# Mutations in an antibody Fv designed against a ribonuclease P protein

The target is the ribonuclease P protein component from Chloroflexota.

Target sequence: MERKKRLNRTTDIQRVRQKGKSFPHPLLVLIVLSGEDQPECQIGVIATKSIGGAVERNRAKRLIRVSVDEVINTIRPDVKALIIARKPIVQADVSEVSAALHLMIHKAKICI

Starting Fv, with heavy (HC) and light (LC) chains each numbered sequentially: VH: QVQLVQSGAEVKKPGSSVKVSCKASGGSANVHNISWVRQAPGQGLEWMGWIDSLPDETNYAQKFQGRVIITADESSNTAYMELNSLKSEDTAVYYCAKPPSGSDDKGGEGLRGAFDIWGQGTMVTVSS VL: DIVLTQTPLSLPVSLGDQASISCRSSQSVVDKFGDTLLHWYLQKPGQSPKLLIYKVSNRLSGVPDRFSGSGSGTDFTLKISRVEAEDLGVYFCSQPLENRAVTFGAGTKLELK

Predicted complex (target, then binder):
Amino acid sequence: MERKKRLNRTTDIQRVRQKGKSFPHPLLVLIVLSGEDQPECQIGVIATKSIGGAVERNRAKRLIRVSVDEVINTIRPDVKALIIARKPIVQADVSEVSAALHLMIHKAKICI
Amino acid sequence: QVQLVQSGAEVKKPGSSVKVSCKASGGSANVHNISWVRQAPGQGLEWMGWIDSLPDETNYAQKFQGRVIITADESSNTAYMELNSLKSEDTAVYYCAKPPSGSDDKGGEGLRGAFDIWGQGTMVTVSS
Amino acid sequence: DIVLTQTPLSLPVSLGDQASISCRSSQSVVDKFGDTLLHWYLQKPGQSPKLLIYKVSNRLSGVPDRFSGSGSGTDFTLKISRVEAEDLGVYFCSQPLENRAVTFGAGTKLELK
Repeated sequence: MERKKRLNRTTDIQRVRQKGKSFPHPLLVLIVLSGEDQPECQIGVIATKSIGGAVERNRAKRLIRVSVDEVINTIRPDVKALIIARKPIVQADVSEVSAALHLMIHKAKICI
Repeated sequence: QVQLVQSGAEVKKPGSSVKVSCKASGGSANVHNISWVRQAPGQGLEWMGWIDSLPDETNYAQKFQGRVIITADESSNTAYMELNSLKSEDTAVYYCAKPPSGSDDKGGEGLRGAFDIWGQGTMVTVSS
Repeated sequence: DIVLTQTPLSLPVSLGDQASISCRSSQSVVDKFGDTLLHWYLQKPGQSPKLLIYKVSNRLSGVPDRFSGSGSGTDFTLKISRVEAEDLGVYFCSQPLENRAVTFGAGTKLELK
């Protein structure tokens, strides 16, 4: 995932968590904030210690980032989003995570 | 579409503890952003604390700090509130509550901290 | 903690009356992103509270348009243009500012004369 499309500033992450619309799925939660004045969409990925140790968290982040890369060019540039891994993702493969993300992006109506 | 179903009423002695459960079901059920609010008989609403969508993150009202423990079990979609060292003043109905999700199509943005979905309440009576 | 003071505590009405409920906060309820976090709930007898209005003036989906919220600064008002029987109960204002305890007003009981 390109550096310029990463949501990593603490104040931006707090704003999306406080103001964004939440779209939960068994594997992940998508939180979106639309109408942002920016050149490109910004996407953050979070995996907390609640899902497991460092190995599990790093795998979860990698699965999510691979899935985001498949769709990132279809997301409107006015979007800030967070994707938070849920514990069941530890047992999921990339196809299941990709399907989850596609479904939530569709429900959130954030595609070009 | 999401429903919160709480455990049944309890009668407790002073000095004991109570643990109330709150199970989320239906739709995209989850226990993210669960708050606990109590209401003493004939009184108003009092927020006790919450658990964030990041389950290792909790916030407690200062009044309850050290006496309340709020937890969540993602695998069972159940949140818990434990209140220790009970006093007669803790006699109340205890509610779990959560904000609406975007999938519920309730409209509005930034509804975190607004409680649309409430459990049915659990009466806890503390008497000697 | 931010104190919310509701007036009146009891509001007797006849069906079809206008009703007005005040909520005053002890300090600003504007968050660091510029939103005024003042919400209104209705608790009908024997039921859990229900959210009506969020962020001062926004009706939740399904809430009748006879309900309106207004206010700025520390003074807020909920109005009901024509009270119906289903509107009876206790109304609470609430503020959930970040990094603070969520607080509620003491409630206003809307009841028949």

All structures and binding outcomes here come from computational prediction, not measurement.

## CDR-H3, CDR-L1 and CDR-H2

Round 1 combines HC S103G in CDR-H3 with LC D31K in CDR-L1. If both mutations are made, the parent sequence, meaning the best design so far, is predicted to remain by far the better binder. In the parent, HC S103 only grazes target residues S22, F23, P24 and K107, while LC D31 forms a salt bridge with target K19. The variant cannot be placed reliably on the target, so its contacts are unknown. Repulsion between the new lysine and target K19 is a plausible cause, but the effects of the mutations cannot be separated. Neither is kept.

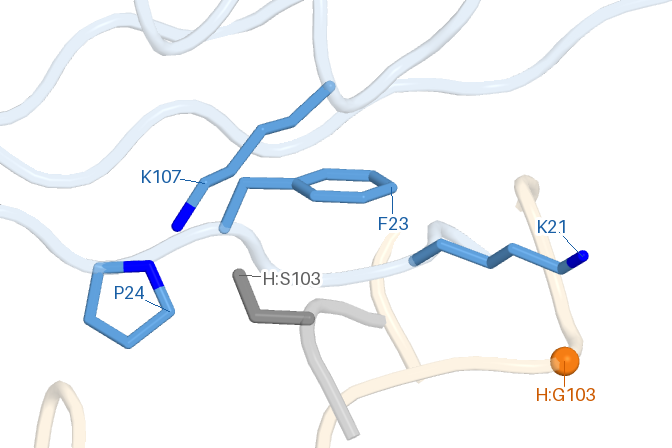
HC S103G, laid onto the parent's pose near target K21, F23, P24 and K107, with the old side chain gray, the new one orange and target residues blue. These views use one predicted model apiece and draw its polar contacts as dashes; the text counts only contacts that most of the models share.

Round 2 pairs HC P55F in CDR-H2 with HC G102S in CDR-H3. This variant is predicted to gain affinity for the target. HC P55 makes only slight contact with target T48, whereas the phenylalanine lies against target R17, I46 and I84, where its ring can cover nonpolar surface. At HC 102, a hydrogen bond to the backbone of target S22 is present before and after, and serine adds packing against target S22 and F23.

Nearby, HC L54 exchanges target R17 for V29, and HC D56 gains a hydrogen bond to target T48. Target P24 loses its backbone hydrogen bond with HC S28 and its packing with HC S101. This round cannot credit either mutation alone, and both enter the parent sequence.

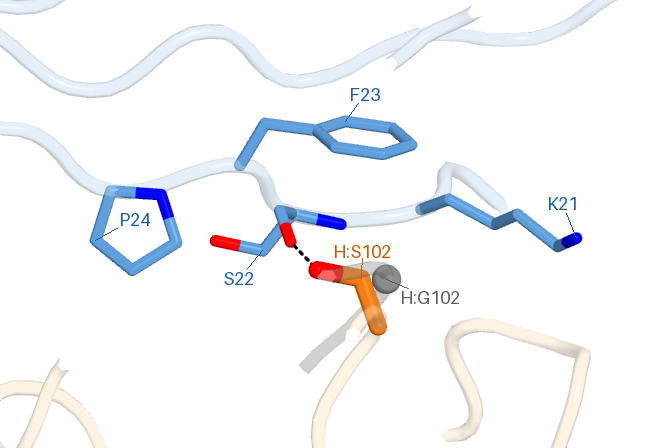
HC G102S with target K21, S22, F23 and P24.

Round 3 tests LC F33E in CDR-L1, which leaves predicted binding essentially where it is. The phenylalanine rests against Q14, R15 and K19 on a target helix. Glutamate retains the packing with target R15 and K19 and adds a salt bridge to R15, but it no longer reaches target Q14, which also loses its hydrogen bond with LC K32. The new charge pair may offset these losses. The parent retains LC F33.

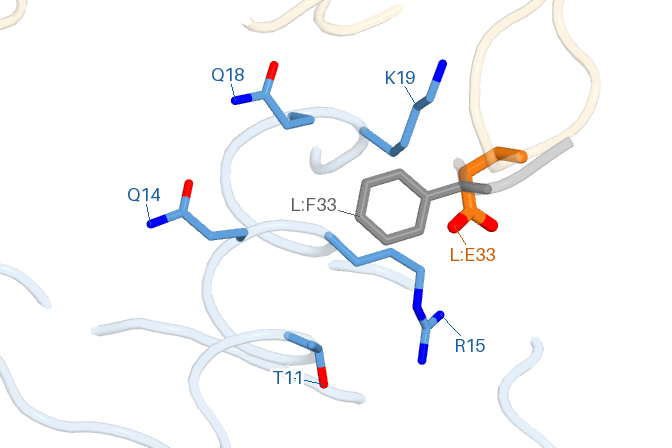
LC F33E with target T11, Q14, R15, Q18 and K19.

## CDR-H1 and the loops facing the target helix

Round 4 introduces HC N33Y in CDR-H1. With this mutation, predicted binding improves. Neither asparagine nor tyrosine makes a persistent contact with the target, so the contacts do not explain the gain. The larger ring might support the neighboring loops, although that is conjecture. HC Y33 is carried forward.

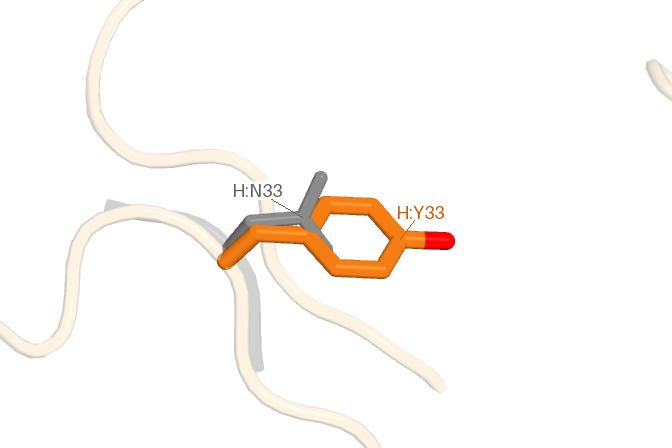
HC N33Y, with no target residue close enough to be drawn.

Round 5 makes HC L111E in CDR-H3. Its predicted effect, relative to the parent sequence, is to improve binding. Leucine only brushes target Q18, whereas glutamate packs against target K19 and forms a salt bridge with it, joining LC D31 and LC D35 around that lysine. Packing is lost between HC R112 and target R17, and between LC F33 and target K19. Turning a little-used hydrophobic side chain into a charge partner appears to outweigh those losses. HC E111 joins the parent sequence.

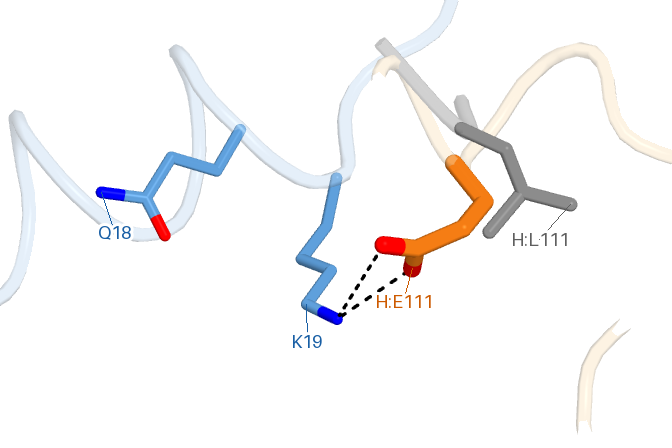
HC L111E with target Q18 and K19.

Round 6 examines LC F33I, and the prediction is reduced binding. In the current parent, LC F33 lies against target Q14 and R15. Isoleucine contacts target R15 and K19 instead. Like the earlier glutamate, it gives up target Q14, but it offers no salt bridge in return, which may explain the different outcomes. Hydrophobic character alone seems insufficient here, and LC F33 stays.

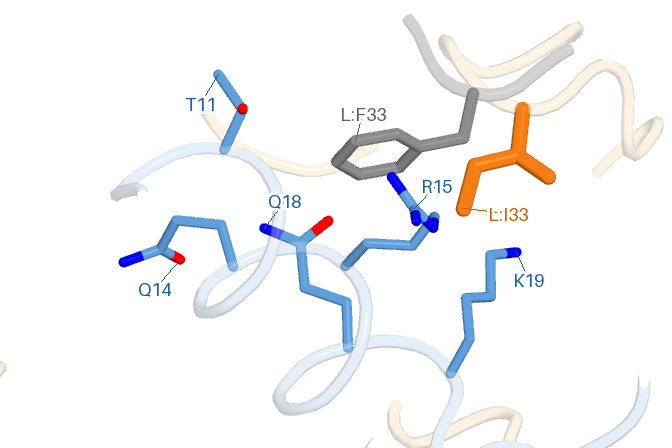
LC F33I with target T11, Q14, R15, Q18 and K19.

## CDR-H2 between the target helix and sheet

Round 7 tests HC F55R. If this mutation is made, the parent sequence is expected to be much the better binder. Arginine keeps contact with target R17 but leaves I46 and I84 for I31, and it forms hydrogen bonds with target S22 and the backbone of target R17 and G20.

The surrounding interface also shifts. HC H32 and HC L54 now meet target P24, and HC D56 hydrogen bonds to target S50. HC D52 loses its salt bridge with target R17, HC L54 leaves target I84, and HC E111 stops packing against target K19. A positive charge probably fits poorly between the target's isoleucines and its own arginine, and the new hydrogen bonds do not appear to compensate. The mutation is discarded.

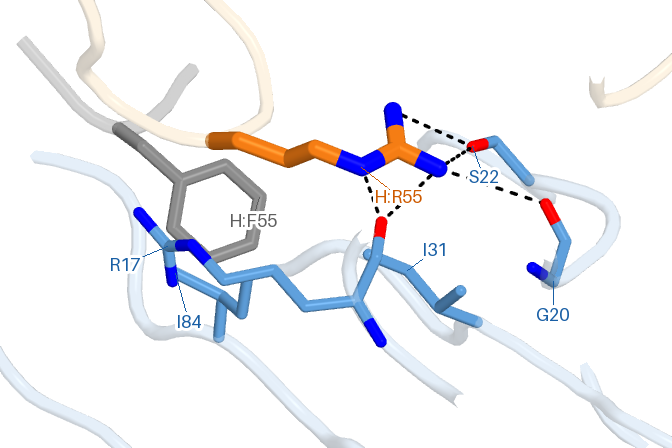
HC F55R, with the parent laid onto the variant's pose, beside target R17, G20, S22, I31 and I84.

Round 8 introduces HC F55H, a variant predicted to lose affinity. Histidine packs against target R17 and hydrogen bonds to it, and HC R112 also gains packing there. However, the smaller, more polar ring lacks the phenylalanine's contacts with target I46 and I84. This suggests that covering the isoleucines matters more than adding a polar bond to the arginine. HC F55 is retained.

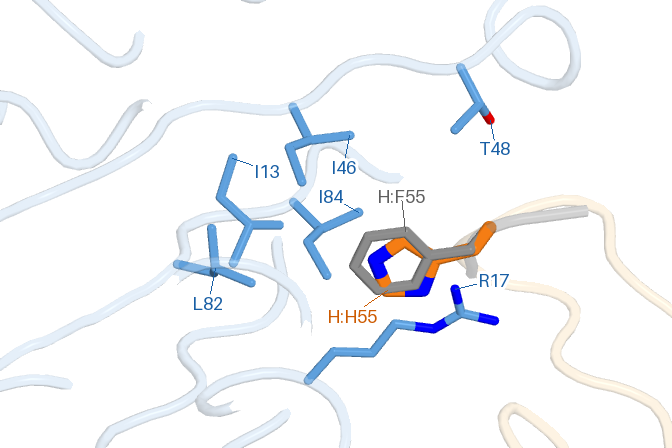
HC F55H with target I13, R17, I46, T48, L82 and I84.

## HC loops along the target's strands and turns

Round 9 makes HC S28D in CDR-H1, which moves predicted binding neither up nor down. Serine and aspartate both sit against target P24, and the added charge finds no salt bridge partner. HC R112 gains packing against target R17 without evident benefit. The parent sequence is unchanged.

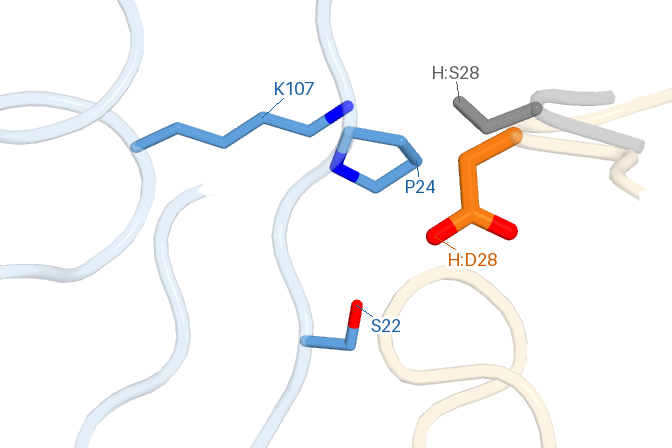
HC S28D with target S22, P24 and K107.

Round 10 tests HC G110S in CDR-H3. With this mutation, modelled binding holds steady. Glycine skims target Q18, K19 and G20, whereas serine forms a hydrogen bond between its own backbone and that of target K19. Meanwhile, the adjacent HC E109 loses its packing against target K21, so gain and loss may cancel. The mutation is not adopted.

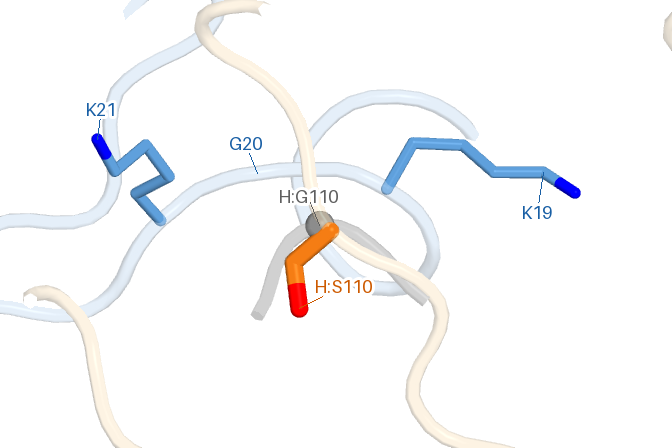
HC G110S with target K19, G20 and K21.

Round 11 introduces HC D56T in CDR-H2. Its predicted effect on binding, relative to the parent sequence, is essentially nil. The aspartate's hydrogen bond to target T48 disappears, and threonine makes only glancing contact with target S50. That bond apparently contributes little, as is common where water can supply a similar interaction. The parent keeps HC D56.

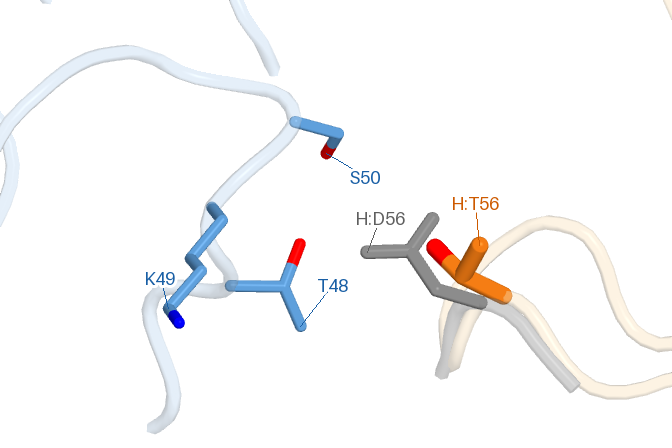
HC D56T with target T48, K49 and S50.

Round 12 examines HC F55D, and the prediction is sharply reduced binding. Aspartate still touches target R17 but forms no salt bridge with it, and the phenylalanine's contacts with target I46 and I84 are gone. The losses spread along the loop: HC L54 leaves target I84, HC D56 loses its hydrogen bond to target T48, and HC E57 loses its salt bridge with target R17. Since both charges fare badly at HC 55, the site appears to need nonpolar bulk despite the nearby arginine. The mutation is discarded.

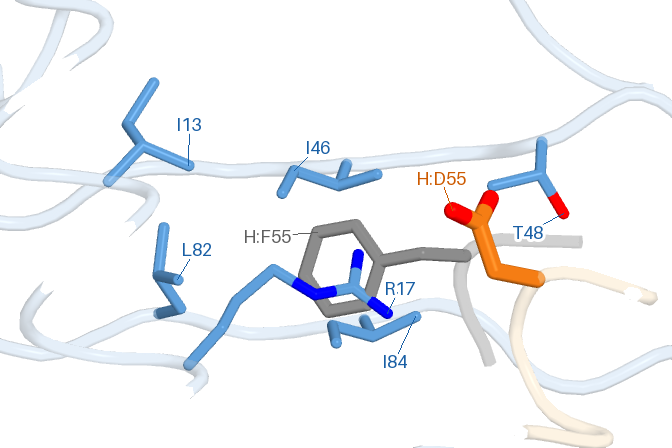
HC F55D with target I13, R17, I46, T48, L82 and I84.

## CDR-L1, CDR-H2 and CDR-H3 across the binding site

Round 13 tests LC D31S. If this mutation is made, the parent sequence is predicted to be the better binder. The aspartate's salt bridge with target K19 is lost, and serine makes no lasting target contact. HC E111 also loses its packing and salt bridge with that lysine, while HC R112 shifts its packing from target Q18 to R17 and LC F33 picks up target Q18. The acidic residues around target K19 thus seem to work together. This reading also fits round 1, where LC D31 is replaced alongside another mutation. LC D31 stays.

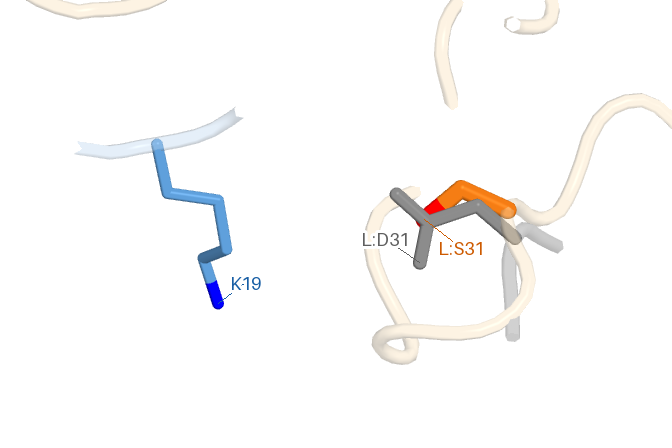
LC D31S with target K19.

Round 14 combines HC D56L and HC S102Y. The variant is expected to keep roughly the affinity of the parent sequence. At HC 56, leucine replaces the hydrogen bond to target T48 with packing against target T48 and S50. At HC 102, tyrosine gives up the serine's hydrogen bond to the target S22 backbone and its packing with target F23, touching those residues only lightly. HC E109 also leaves target K21. The mutations may each be neutral or may offset one another, and neither is carried forward.

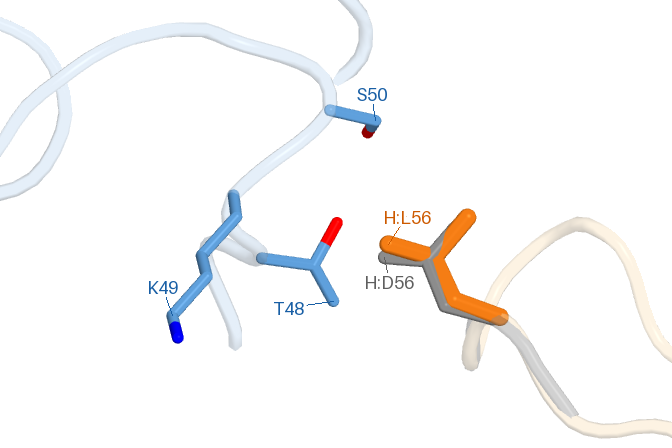
HC D56L with target T48, K49 and S50.

Round 15 makes HC R112K in CDR-H3, which leaves predicted binding basically level. The arginine packs against target Q18 and sits near the like charge of target R17. Lysine remains near that charge, but trades the Q18 contact for packing against target R17 and a hydrogen bond to its backbone. HC F55 additionally reaches target I31, and LC F33 reaches target Q18 and K19. These added contacts bring no clear advantage, and HC R112 is retained.

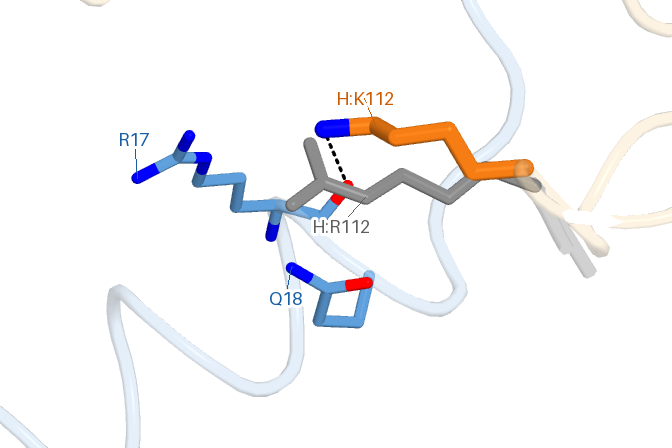
HC R112K with target R17 and Q18.

Round 16 introduces HC R112Y. With this mutation, predicted binding weakens. Tyrosine removes the like-charge pairing, hydrogen bonds to target R17, packs against target R17 and Q18, and makes a backbone-to-backbone hydrogen bond with the latter. LC E98 gains a hydrogen bond to target Q18, and LC F33 takes over from HC E111 in packing against target K19. Most of these changes look favorable, so the contacts do not readily explain the result, although the disturbance at HC E111 may contribute. The mutation is dropped.

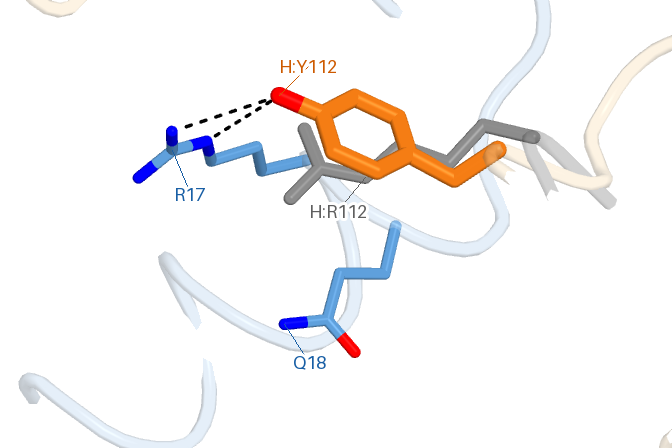
HC R112Y with target R17 and Q18.

Round 17 tests HC F55L. Relative to the parent sequence, it does essentially nothing to predicted binding. Leucine lies against target R17, I46 and I84, just as phenylalanine does. Set beside arginine, histidine and aspartate, this suggests that the position needs a hydrophobic side chain able to reach those isoleucines, with no requirement for an aromatic ring. The parent keeps HC F55.

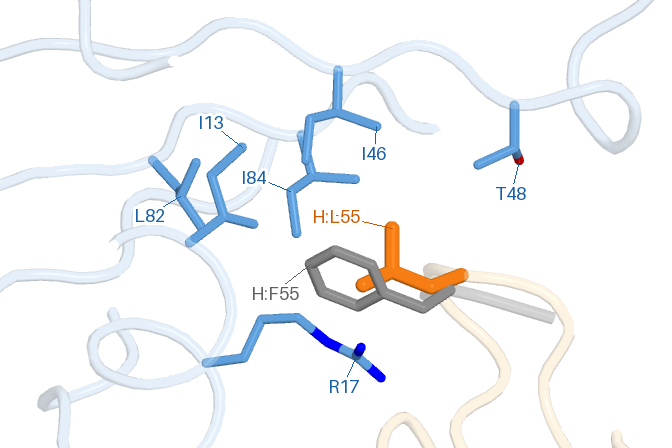
HC F55L with target I13, R17, I46, T48, L82 and I84.

## The whole interface

The best design carries HC N33Y, HC P55F, HC G102S and HC L111E, with LC unchanged. It is predicted to bind far better than the starting Fv, and its interface is modelled with confidence.

Final sequence: VH: QVQLVQSGAEVKKPGSSVKVSCKASGGSANVHYISWVRQAPGQGLEWMGWIDSLFDETNYAQKFQGRVIITADESSNTAYMELNSLKSEDTAVYYCAKPPSSSDDKGGEGERGAFDIWGQGTMVTVSS VL: DIVLTQTPLSLPVSLGDQASISCRSSQSVVDKFGDTLLHWYLQKPGQSPKLLIYKVSNRLSGVPDRFSGSGSGTDFTLKISRVEAEDLGVYFCSQPLENRAVTFGAGTKLELK

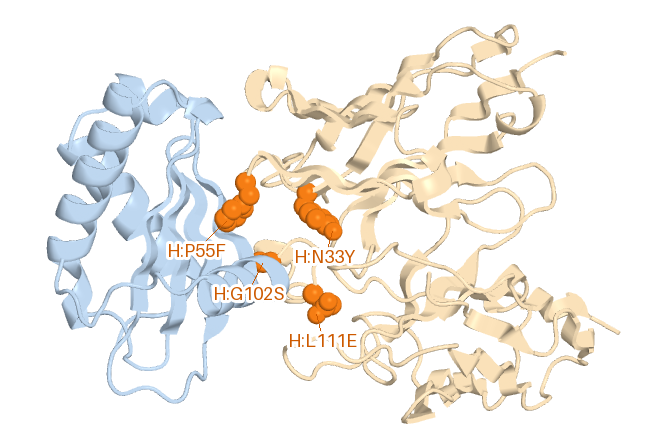
The final complex, with the target pale blue, the binder pale orange and side chains that differ from the start shown as orange spheres.

The predictions favor a binder that covers the target's hydrophobic patch and meets its nearby basic residues with acids. HC 55 is best served by phenylalanine or leucine against target I46 and I84, beside HC L54 on target V29 and I84. Target K19 is best met by aspartate at LC 31 and glutamate at HC 111, alongside LC D35. HC D52 and HC E57 pair with target R17, and HC E74 with target R86, although these positions are not tested directly.

Tyrosine is favored over asparagine at HC 33 for reasons the contacts do not reveal. LC 33 accepts phenylalanine or, at least in an earlier parent, glutamate, and HC 112 accepts arginine or lysine. HC S102 contacts target S22 and F23, but its separate contribution is unresolved. HC 28, HC 56 and HC 110 tolerate the mutations tried.

The predictions argue against charged or polar residues at HC 55, loss of the acid at LC 31, isoleucine at LC 33 and tyrosine at HC 112. They also disfavor extra hydrogen bonds gained at the expense of the hydrophobic packing or the contacts around target K19.